# Shaping an antibody interface against RuvA

The surface covered by this antibody lies near the C-terminal end of RuvA, the Holliday junction branch migration subunit from *Fervidobacterium nodosum*. It consists of helices and their adjoining loops, with glutamates and lysines bordering a patch of hydrophobic side chains.

Target sequence: MIEIIEGIYKGRSEGKILVSINGVVFGIITDAESFSEFNEGDKILVYTKLIVSQEDMTIYGFDSKVKKETFEKLIKVSKLGPKTAIKILSSTTVDFLSNAIATGDVEKLSSIPGIGRKTAERMITELKDEFEVVEVNEEMLEAIEALVSLGYSKTQARNAVSKVLKESPNISNVSKIIKEALKILAKI

Starting antibody Fv: VH: EVQLVQSGAEVKKPGESLKISCKGSGYSEDDPFVGWVRQMPGKGLEWMGVIFLEVSKKRYSPSFQGQVTISADKSISTAYLQWSSLKASDTAMYYCARRLFFLRKYDGEERKEVWGKGTTVTVSS VL: QSVLTQPPSASGTPGQRVTISCSGSSSNLGDMYIYWYQQLPGTAPKLFIYRNNNRPSGVPDRFSGSKSGTSASLAISGLRSEDEADYYCAAVDIDQSLLVFGTGTKVTVL

This is the structural model for those sequences.
């Protein structure tokens, strides 16, 4: 029904981002990291999923199509609702989640806040064929280690390198990967 | 082939300044990451800091912050380690290393981590 | 303090297996790769093991690495007199965001 909302970012309030469209402000529930780099007044595009129940209508939002698709897969799991799915996406990356599900790794899944052992087992059983192992090449590993040794957190380094590889998927020069990642990290 | 040539041994007095160098041949866009390591006589290895030559981004180990300056001139593929005022406790062997963590399984020769032979610095009155 | 702790020495006779431990913490060995360096007397260190258990070309297969939790190990099987050297583990520490060396182990061939 509502697939995308594009509008003016009005900040974050109580786990929601606020997006204005011609004077109408939508509250959209997001994971903790989505849209954190934007300022009020910026134009943003939000991938959305409307969830309707007898008592509630809630818009969930994502900064990428992959996160939205992952959310949609997660909420198909028995006893895994939208609020838990957002908590999971706030606590881990899609790549980590995909690898843990695809390899059947109950312990890695159970380490994620919001996922108990029984929930992890259901996720593996119900979603194993929906996810695949995401291979991390040596250039990505080298770039991440280099960035951490330059004083960045592992999360910052991984996120910056992943963004570089998404924008330039054939890049194999580690020095160029690091250089581009540093440009991303300097904007934060 | 990447090779590292470090500047020659130095004998200095306390209070003197010093700049030692680590020049690479065969530097490419793939190989600009340099680390400096101190080894005091009879002691273990200590990371002093690292520099990414392409944009001169550097990180010092906390125990060396403010003690030395790491810098580079990428136009001549050279990294530097510099003291403004040497102390007797700076007497040590100083190594540079390149391609830290940049090994490749298919060809260790081209992307292999490479160490210089070291520069001995002696500071005595 | 994030320190990689090694025994100060280890010894064996030719042909024996010698194992060197490296003890770290959750911020380094628990979450990051370990590296091992050999330093022969009077020479620069040389990388012998990278990313836990991989050997660069030119390193004999009698050298092997392993990591479990916050501990790691370098094993030298079929010890030779040429293996007499100092050995250092190394890792990135994510709390300090920097490289750290282990305290070093002198291997003596009896």
């Amino acid at each position: 029904m509502i697939e995308i909302i594009e509008g003016i970012y009005k900040g974050r309030s109580e786990g929601k981002i606020l997006v204005s469209i011609n004077g109408v402000v939508f509250g959209i529930i997001t994971d903790a990291e989505s849209f954190s780099e934007f300022n009020e007044g910026d134009k943003i595009l939000v991938y959305t999923k409307l969830i309707v129940s007898q008592e509630d209508m809630t818009i969930y939002g994502f900064d990428s199509k992959v996160k939205k698709e992952t959310f949609e897969k997660l909420i198909k799991v028995s006893k895994l609702g939208p609020k838990t799915a957002i908590k999971i996406l706030s606590s881990t990356t899609v790549d980590f989640l995909s690898n843990a599900i695809a390899t059947g790794d109950v312990e890695k899944l159970s380490s994620i806040p919001g996922i108990g052992r029984k929930t992890a087992e259901r996720m593996i059983t119900e979603l194993k064929d929906e996810f695949e192992v995401v291979e991390v090449n040596e250039e990505m590993l080298e770039a991440i280690e280099a960035l951490v040794s330059l004083g960045y957190s592992k999360t910052q380094a991984r996120n910056a390198v992943s963004k570089v590889l998404k924008e330039s998927p054939n890049i194999s020069n580690v020095s160029k990967i690091i250089k581009e990642a540093l440009k991303i990290l300097a904007k934060i | 082939e990447v090779q590292l040539v470090q500047s020659g041994a130095e004998v200095k007095k306390p209070g003197e300044s010093l700049k030692i160098s680590c020049k690479g041949s065969g530097y490419s866009e793939d190989d600009p990451f340099v680390g400096w390591v101190r080894q005091m006589p009879g002691k273990g290895l200590e990371w002093m800091g690292v520099i990414f030559l392409e944009v001169s981004k550097k990180r010092y180990s906390p125990s060396f912050q403010g003690q030395v300056t790491i810098s580079a001139d990428k136009s001549i593929s050279t990294a530097y380690l510099q003291w403004s005022s040497l102390k007797a406790s700076d007497t040590a062997m100083y190594y540079c290393a390149r391609r830290l963590f940049f090994l490749r399984k298919y060809d260790g020769e081209e992307r292999k981590e490479v160490w210089g032979k070291g520069t001995t610095v002696t500071v005595s009155s | 303090q994030s320190v990689l702790t090694q025994p100060p020495s280890a010894s064996g006779t030719p042909g024996q297996r010698v194992t060197i431990s490296c003890s770290g913490s959750s911020s380094n060995l628990g979450d990051m790769y370990i590296y091992w360096y050999q330093q022969l007397p009077g020479t620069a260190p040389k990388l012998f093991i990278y990313r836990n258990n991989n050997r660069p070309s030119g390193v004999p297969d009698r050298f092997s690495g392993s990591k479990s939790g916050t501990s790691a190990s370098l094993a030298i099987s079929g010890l030779r007199s040429e293996d007499e050297a100092d050995y250092y583990c190394a890792a990135v520490d994510i709390d300090q965001s920097l490289l750290v060396f282990g305290t070093g182990t002198k291997v003596t061939v009896l």

All structures and binding effects here are computed estimates that only experiments could confirm. H: and L: mark the antibody's heavy and light chains, unprefixed residues belong to RuvA, and numbering is sequential along each chain. Each step was compared with the parent, the best design up to that point.

## Step 1: H:Glu29→Asp + H:Phe102→Trp + L:Tyr33→Phe + L:Tyr35→Glu

This combination came out behind in the prediction, with no reliable placement on RuvA. In the parent, H:Phe102 rested against Val174, L:Tyr33 covered Leu141 and Glu145, and L:Tyr35 hydrogen-bonded to Glu145. Replacing that bond donor with a like-charged glutamate may have hurt, though no mutation was isolated.

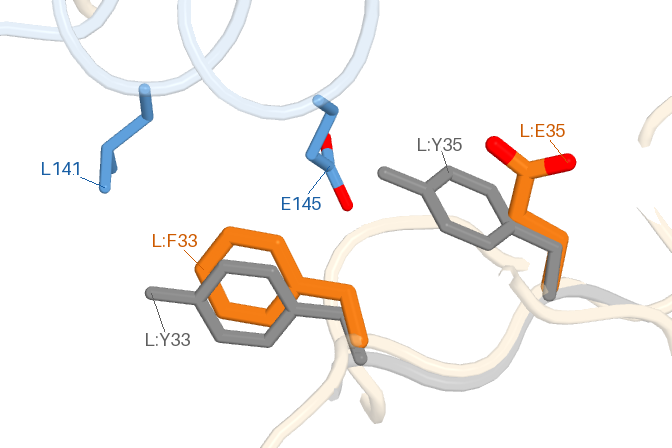
L:Tyr33→Phe and L:Tyr35→Glu laid onto the parent's pose near Leu141 and Glu145, with old side chains gray, new ones orange and target residues blue. In every panel, a dashed line is a polar contact in that particular model; only those that persist from model to model count as bonds in the text.

## Step 2: H:Glu29→Phe

The prediction put this CDR-H1 mutation behind the parent and could not settle on a binding mode. H:Glu29 had no lasting contact with RuvA, so the contacts do not explain the loss.

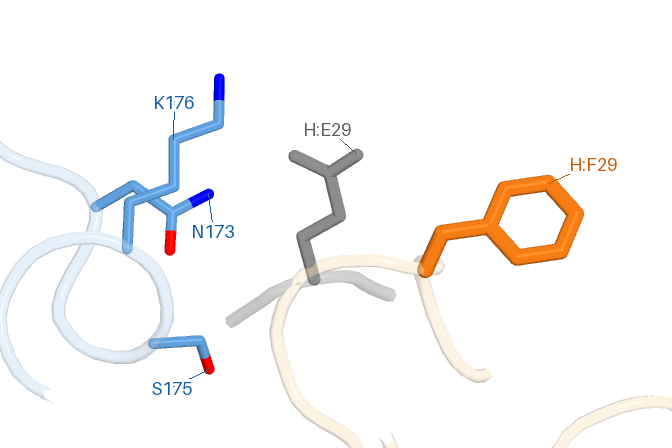
H:Glu29→Phe laid onto the parent's pose near Asn173, Ser175 and Lys176.

## Step 3: H:Pro32→Leu + H:Phe33→Leu + H:Phe52→Gly + L:Val92→Ala

These mutations came out behind, leaving the predicted docking uncertain. H:Pro32 had touched Ser175, H:Phe33 had met Ala146 and Leu150, and L:Val92 had met Val148. H:Phe52 in CDR-H2 had spanned Ser175, Ile178, Lys179 and Leu182. Glycine offers no side chain to cover that largely hydrophobic surface, making it a plausible contributor.

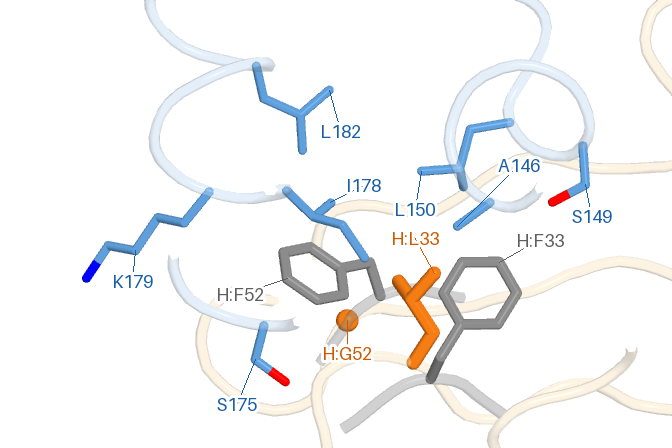
H:Phe52→Gly and H:Phe33→Leu laid onto the parent's pose near Ala146, Leu150, Ile178 and Leu182.

## Step 4: H:Phe101→Asn + H:Lys105→Asn + L:Tyr33→Val + L:Arg51→Lys

The variant fell behind in the prediction and had no dependable pose. The rings of H:Phe101 and L:Tyr33 had both lain against Glu145, while L:Arg51 formed a salt bridge with Glu138. Smaller replacements for the rings may have left that helix poorly covered.

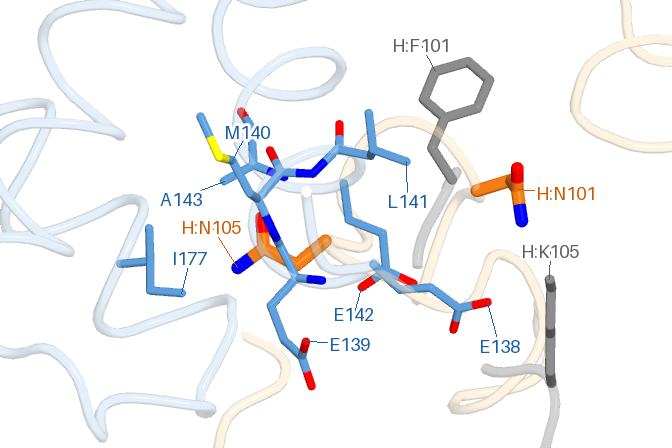
H:Lys105→Asn and H:Phe101→Asn laid onto the parent's pose near Glu139, Leu141 and Glu142.

## Step 5: H:Arg104→Pro

Proline here came out behind, and the modelled complex was unresolved. The CDR-H3 arginine had formed a salt bridge with Glu139. Proline removes the charge and restricts the backbone, and either effect could have mattered.

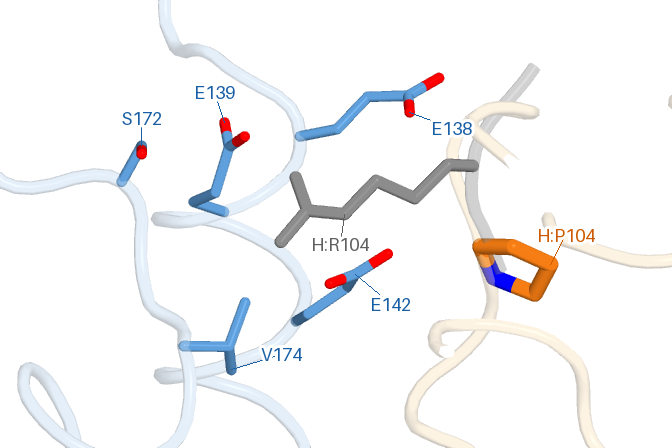
H:Arg104→Pro laid onto the parent's pose near Glu138, Glu139 and Glu142.

## Step 6: H:Glu29→Leu + H:Glu54→Asp + L:Tyr35→Lys + L:Ser97→Thr

In the prediction, this set finished behind the parent, without a trustworthy placement. H:Glu54 had grazed Lys179, and L:Ser97 had sat against Gly151. Lysine at L:35 could in principle pair with Glu145, so the result hints that tyrosine's shape matters alongside its hydrogen bond, although the other mutations cloud that reading.

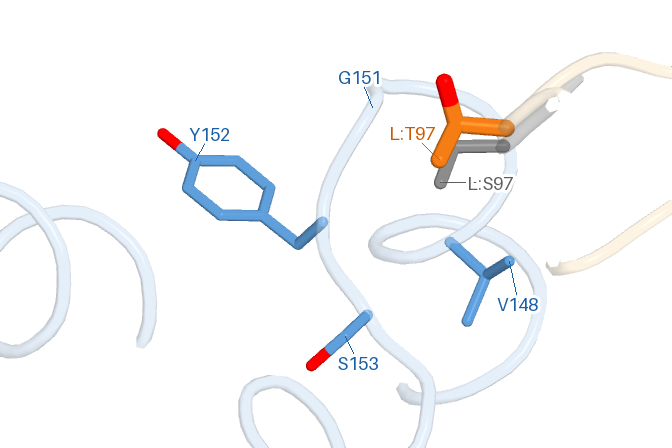
L:Ser97→Thr laid onto the parent's pose near Gly151, Tyr152 and Ser153.

## Step 7: H:Asp31→Ser + H:Leu103→Met + H:Arg104→Lys + L:Leu98→Val

These mostly conservative swaps came out behind, with no clear predicted pose. H:Asp31 and L:Leu98 had been marginal contacts, whereas the H:Leu103 backbone bonded to Glu142 and H:Arg104 paired with Glu139. Lysine keeps the charge but may not reproduce arginine's bonding geometry.

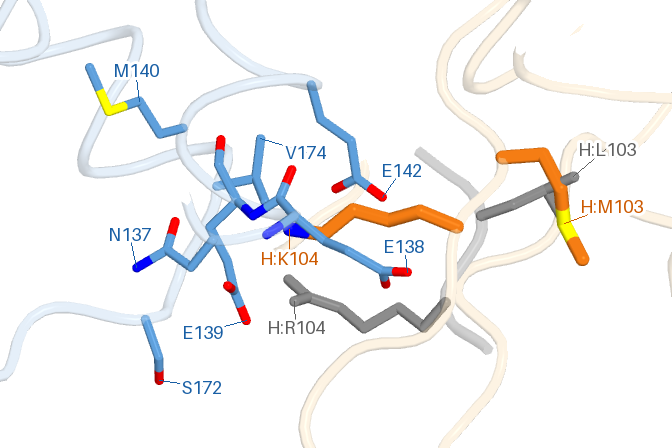
H:Arg104→Lys and H:Leu103→Met laid onto the parent's pose near Glu139, Glu142 and Val174.

## Step 8: H:Phe33→Leu + L:Asp95→Ser + L:Ser97→Arg + L:Leu98→Gly

This variant came out ahead in the prediction and became the parent. L:Ser97 in CDR-L3 had reached only Gly151. Arginine extended along Gly151, Tyr152 and Ser153 and hydrogen-bonded to the Gly151 backbone. A long bond donor suits an exposed loop, so it may have driven the gain, but it was not tested alone.

Leucine at H:33 kept the hydrophobic contacts with Ala146 and Leu150. L:95 stayed clear of the target, and L:98 still only skimmed Val148 and Ser149.

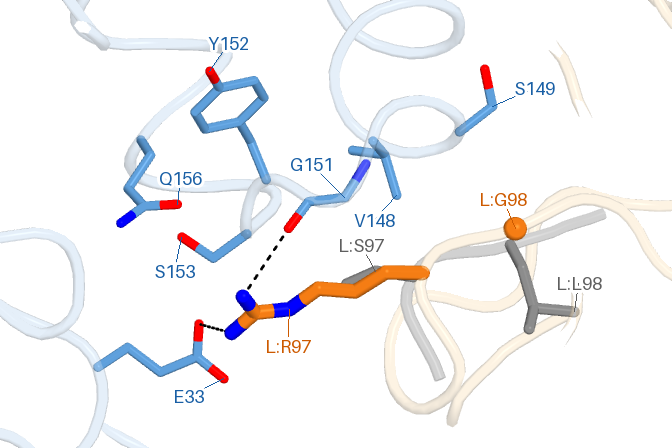
L:Ser97→Arg and L:Leu98→Gly near Val148, Gly151, Tyr152 and Ser153, with the old binder laid onto the new pose.

## Step 9: H:Phe52→Asn + H:Phe101→Asn + L:Arg51→Val + L:Asp93→Met

The prediction placed this design far behind and found no convincing docking. In the parent, H:Phe52 covered Leu150, Ile178, Lys179 and Leu182, H:Phe101 met Glu145, L:Arg51 met Leu141, and L:Asp93 brushed Val148. Polar asparagine, like glycine earlier, seems ill suited to the patch beneath H:52, though neither was tried singly.

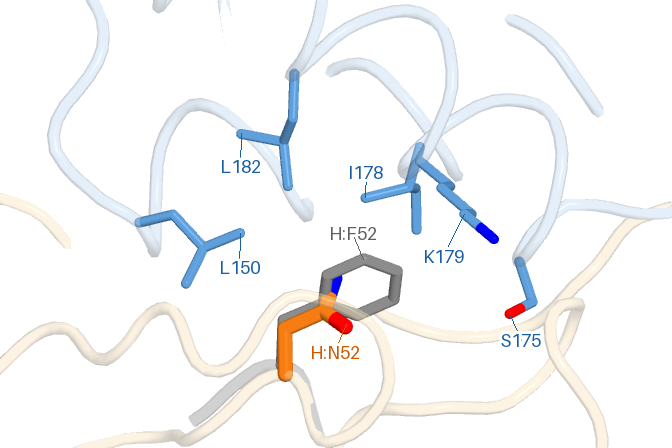
H:Phe52→Asn laid onto the parent's pose near Leu150, Ile178, Lys179 and Leu182.

## Step 10: H:Phe102→Tyr + H:Arg111→Ser

The pair came out level in the prediction, and the parent was kept. H:Phe102 had rested against Glu142, which tyrosine only brushed, while L:Tyr33 gained contact with Glu145. Neither residue at H:111 engaged RuvA steadily. The small loss and gain may have cancelled.

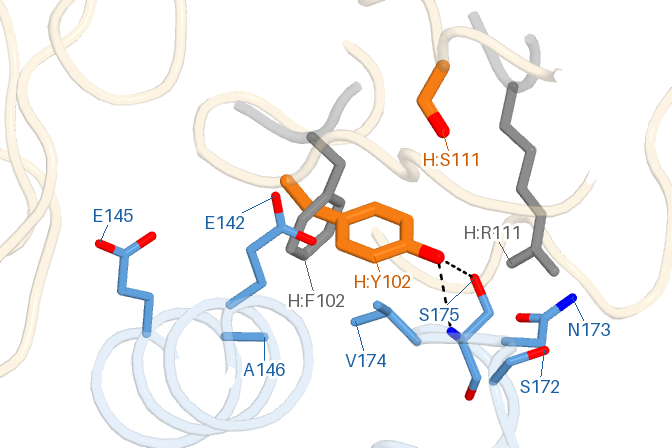
H:Phe102→Tyr and H:Arg111→Ser, shown with Glu142, Glu145 and Val174.

## Step 11: L:Met32→Phe + L:Tyr33→Phe

With these CDR-L1 mutations, the design came out ahead in the prediction and took over as parent. L:Met32 had touched only Lys154, and its replacement also reached Leu141 and Glu145. L:33 went from touching Leu141 alone to lying along Glu138, Leu141, Glu142 and Glu145, with its backbone hydrogen-bonded to Glu145.

Flat nonpolar rings can cover both leucine and the carbon stems of glutamates, which probably helped, though the two share the credit. L:Tyr33→Phe had also been part of step 1, so a losing combination need not rule out each member.

Elsewhere, L:Ile94 gained contact with Val148 and Ser153, and L:Ser26 bonded to the Ser91 backbone. H:Leu33 lost Ala146, and L:Asp31 lost its backbone bond to Lys154.

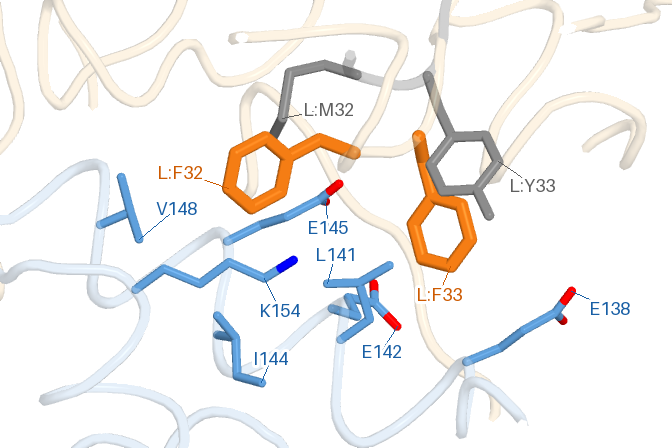
L:Tyr33→Phe and L:Met32→Phe, shown with Glu138, Leu141, Glu145 and Lys154.

## Step 12: L:Phe32→Pro + L:Tyr35→His + L:Ile94→Phe + L:Arg97→Glu

This set landed far behind in the prediction and adopted a different pose. The new residues at L:32, L:35 and L:97 all lost steady contact, and L:Phe94 retained only Val148. Besides gripping the Gly151 loop, the parent's L:Arg97 had formed salt bridges with Glu33 and Glu37, which glutamate would tend to repel. The loss of ring packing and of the L:Tyr35 bond to Glu145 could have contributed too.

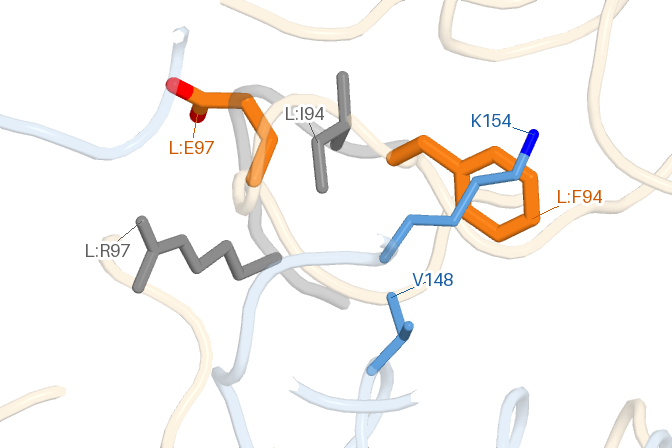
L:Arg97→Glu and L:Ile94→Phe near Val148 and Lys154, with the old binder laid onto the new pose.

## Step 13: H:Lys57→Phe

Alone, this mutation came out far behind, and the predicted placement became unreliable. The CDR-H2 lysine had lain along Leu150, Tyr152 and Leu182 while hydrogen-bonding to Tyr152. The site appears to need a flexible carbon chain with a polar tip, and a rigid ring supplies neither.

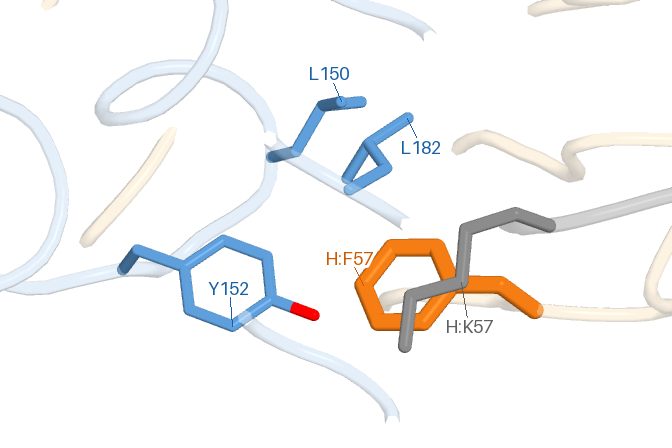
H:Lys57→Phe, shown with Leu150, Tyr152 and Leu182.

## Step 14: L:Ile94→Ser

Serine came out ahead in the prediction, giving a new parent. Isoleucine had contacted Glu33, Val148, Ser153 and Lys154, whereas serine merely grazed Val148 and Lys154. H:Leu33 regained Ala146, and L:Asp31 lost a hydrogen bond to Thr93. The contacts do not readily explain the gain, though less bulk in CDR-L3 may have let the antibody seat better.

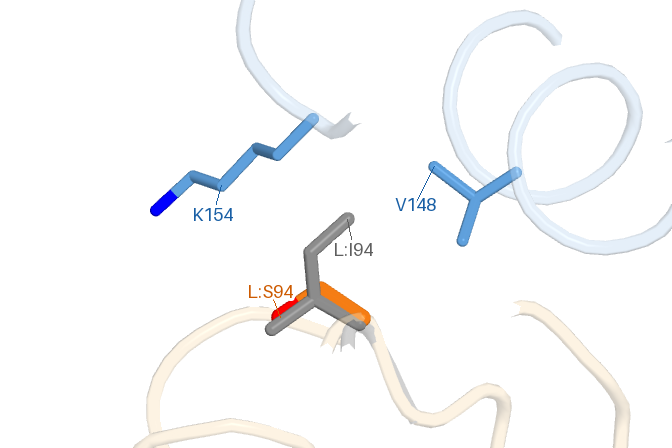
L:Ile94→Ser near Val148 and Lys154, with the old binder laid onto the new pose.

## Step 15: H:Phe101→Leu

The prediction left this variant about even with the parent, which was retained. Phenylalanine had touched Ala146, while leucine made no steady contact and the pose shifted. That ring contact therefore seemed dispensable in this background.

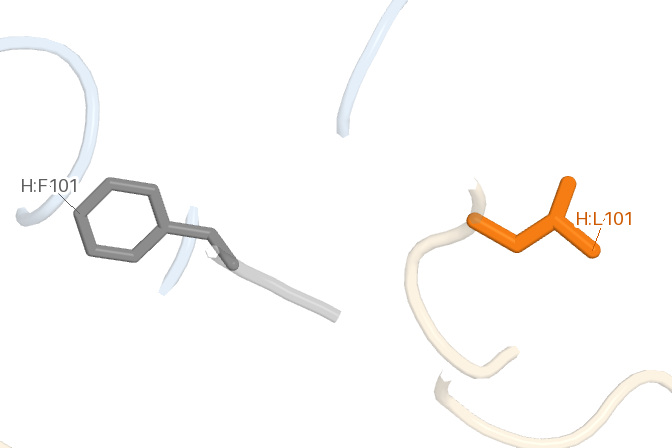
H:Phe101→Leu with the old binder laid onto the new pose, where no target residue is close enough to be drawn.

## The resulting design

The best design was the one from step 14, carrying H:Phe33→Leu + L:Met32→Phe + L:Tyr33→Phe + L:Ile94→Ser + L:Asp95→Ser + L:Ser97→Arg + L:Leu98→Gly. It came out far ahead of the start in the prediction, with moderate confidence in the modelled interface.

Final antibody Fv: VH: EVQLVQSGAEVKKPGESLKISCKGSGYSEDDPLVGWVRQMPGKGLEWMGVIFLEVSKKRYSPSFQGQVTISADKSISTAYLQWSSLKASDTAMYYCARRLFFLRKYDGEERKEVWGKGTTVTVSS VL: QSVLTQPPSASGTPGQRVTISCSGSSSNLGDFFIYWYQQLPGTAPKLFIYRNNNRPSGVPDRFSGSKSGTSASLAISGLRSEDEADYYCAAVDSSQRGLVFGTGTKVTVL

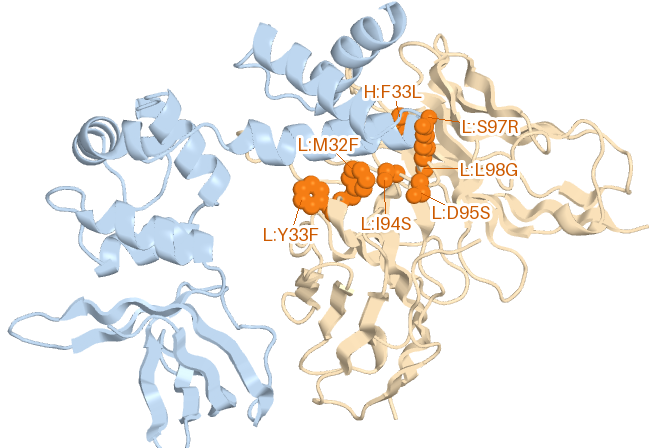
The final complex, with RuvA pale blue, the antibody pale orange and side chains that differ from the start as orange spheres.

## What this target wants from a binder

The predictions favor hydrophobic cover in two places: phenylalanines at L:32 and L:33 over Leu141 and Glu145, and H:Phe52 with H:Leu33 over the patch formed by Ala146, Leu150, Ile178 and Leu182.

Around that core, they favor well-placed hydrogen-bond donors: L:Tyr35 for Glu145, H:Lys57 for Tyr152 and L:Arg97 for the Gly151 backbone. Complementary charges lined the rim of the final model, pairing L:Asp31 with Lys154, H:Glu54 with Lys179, L:Arg51 with Glu138 and H:Arg111 with Glu142. At L:94, small serine was preferred to isoleucine.

Single mutations argue against phenylalanine at H:57 and, in the starting background, against phenylalanine at H:29 or proline at H:104. Less directly, the combinations argue against a small or polar residue at H:52, replacing L:Tyr35, or a negative charge at L:97.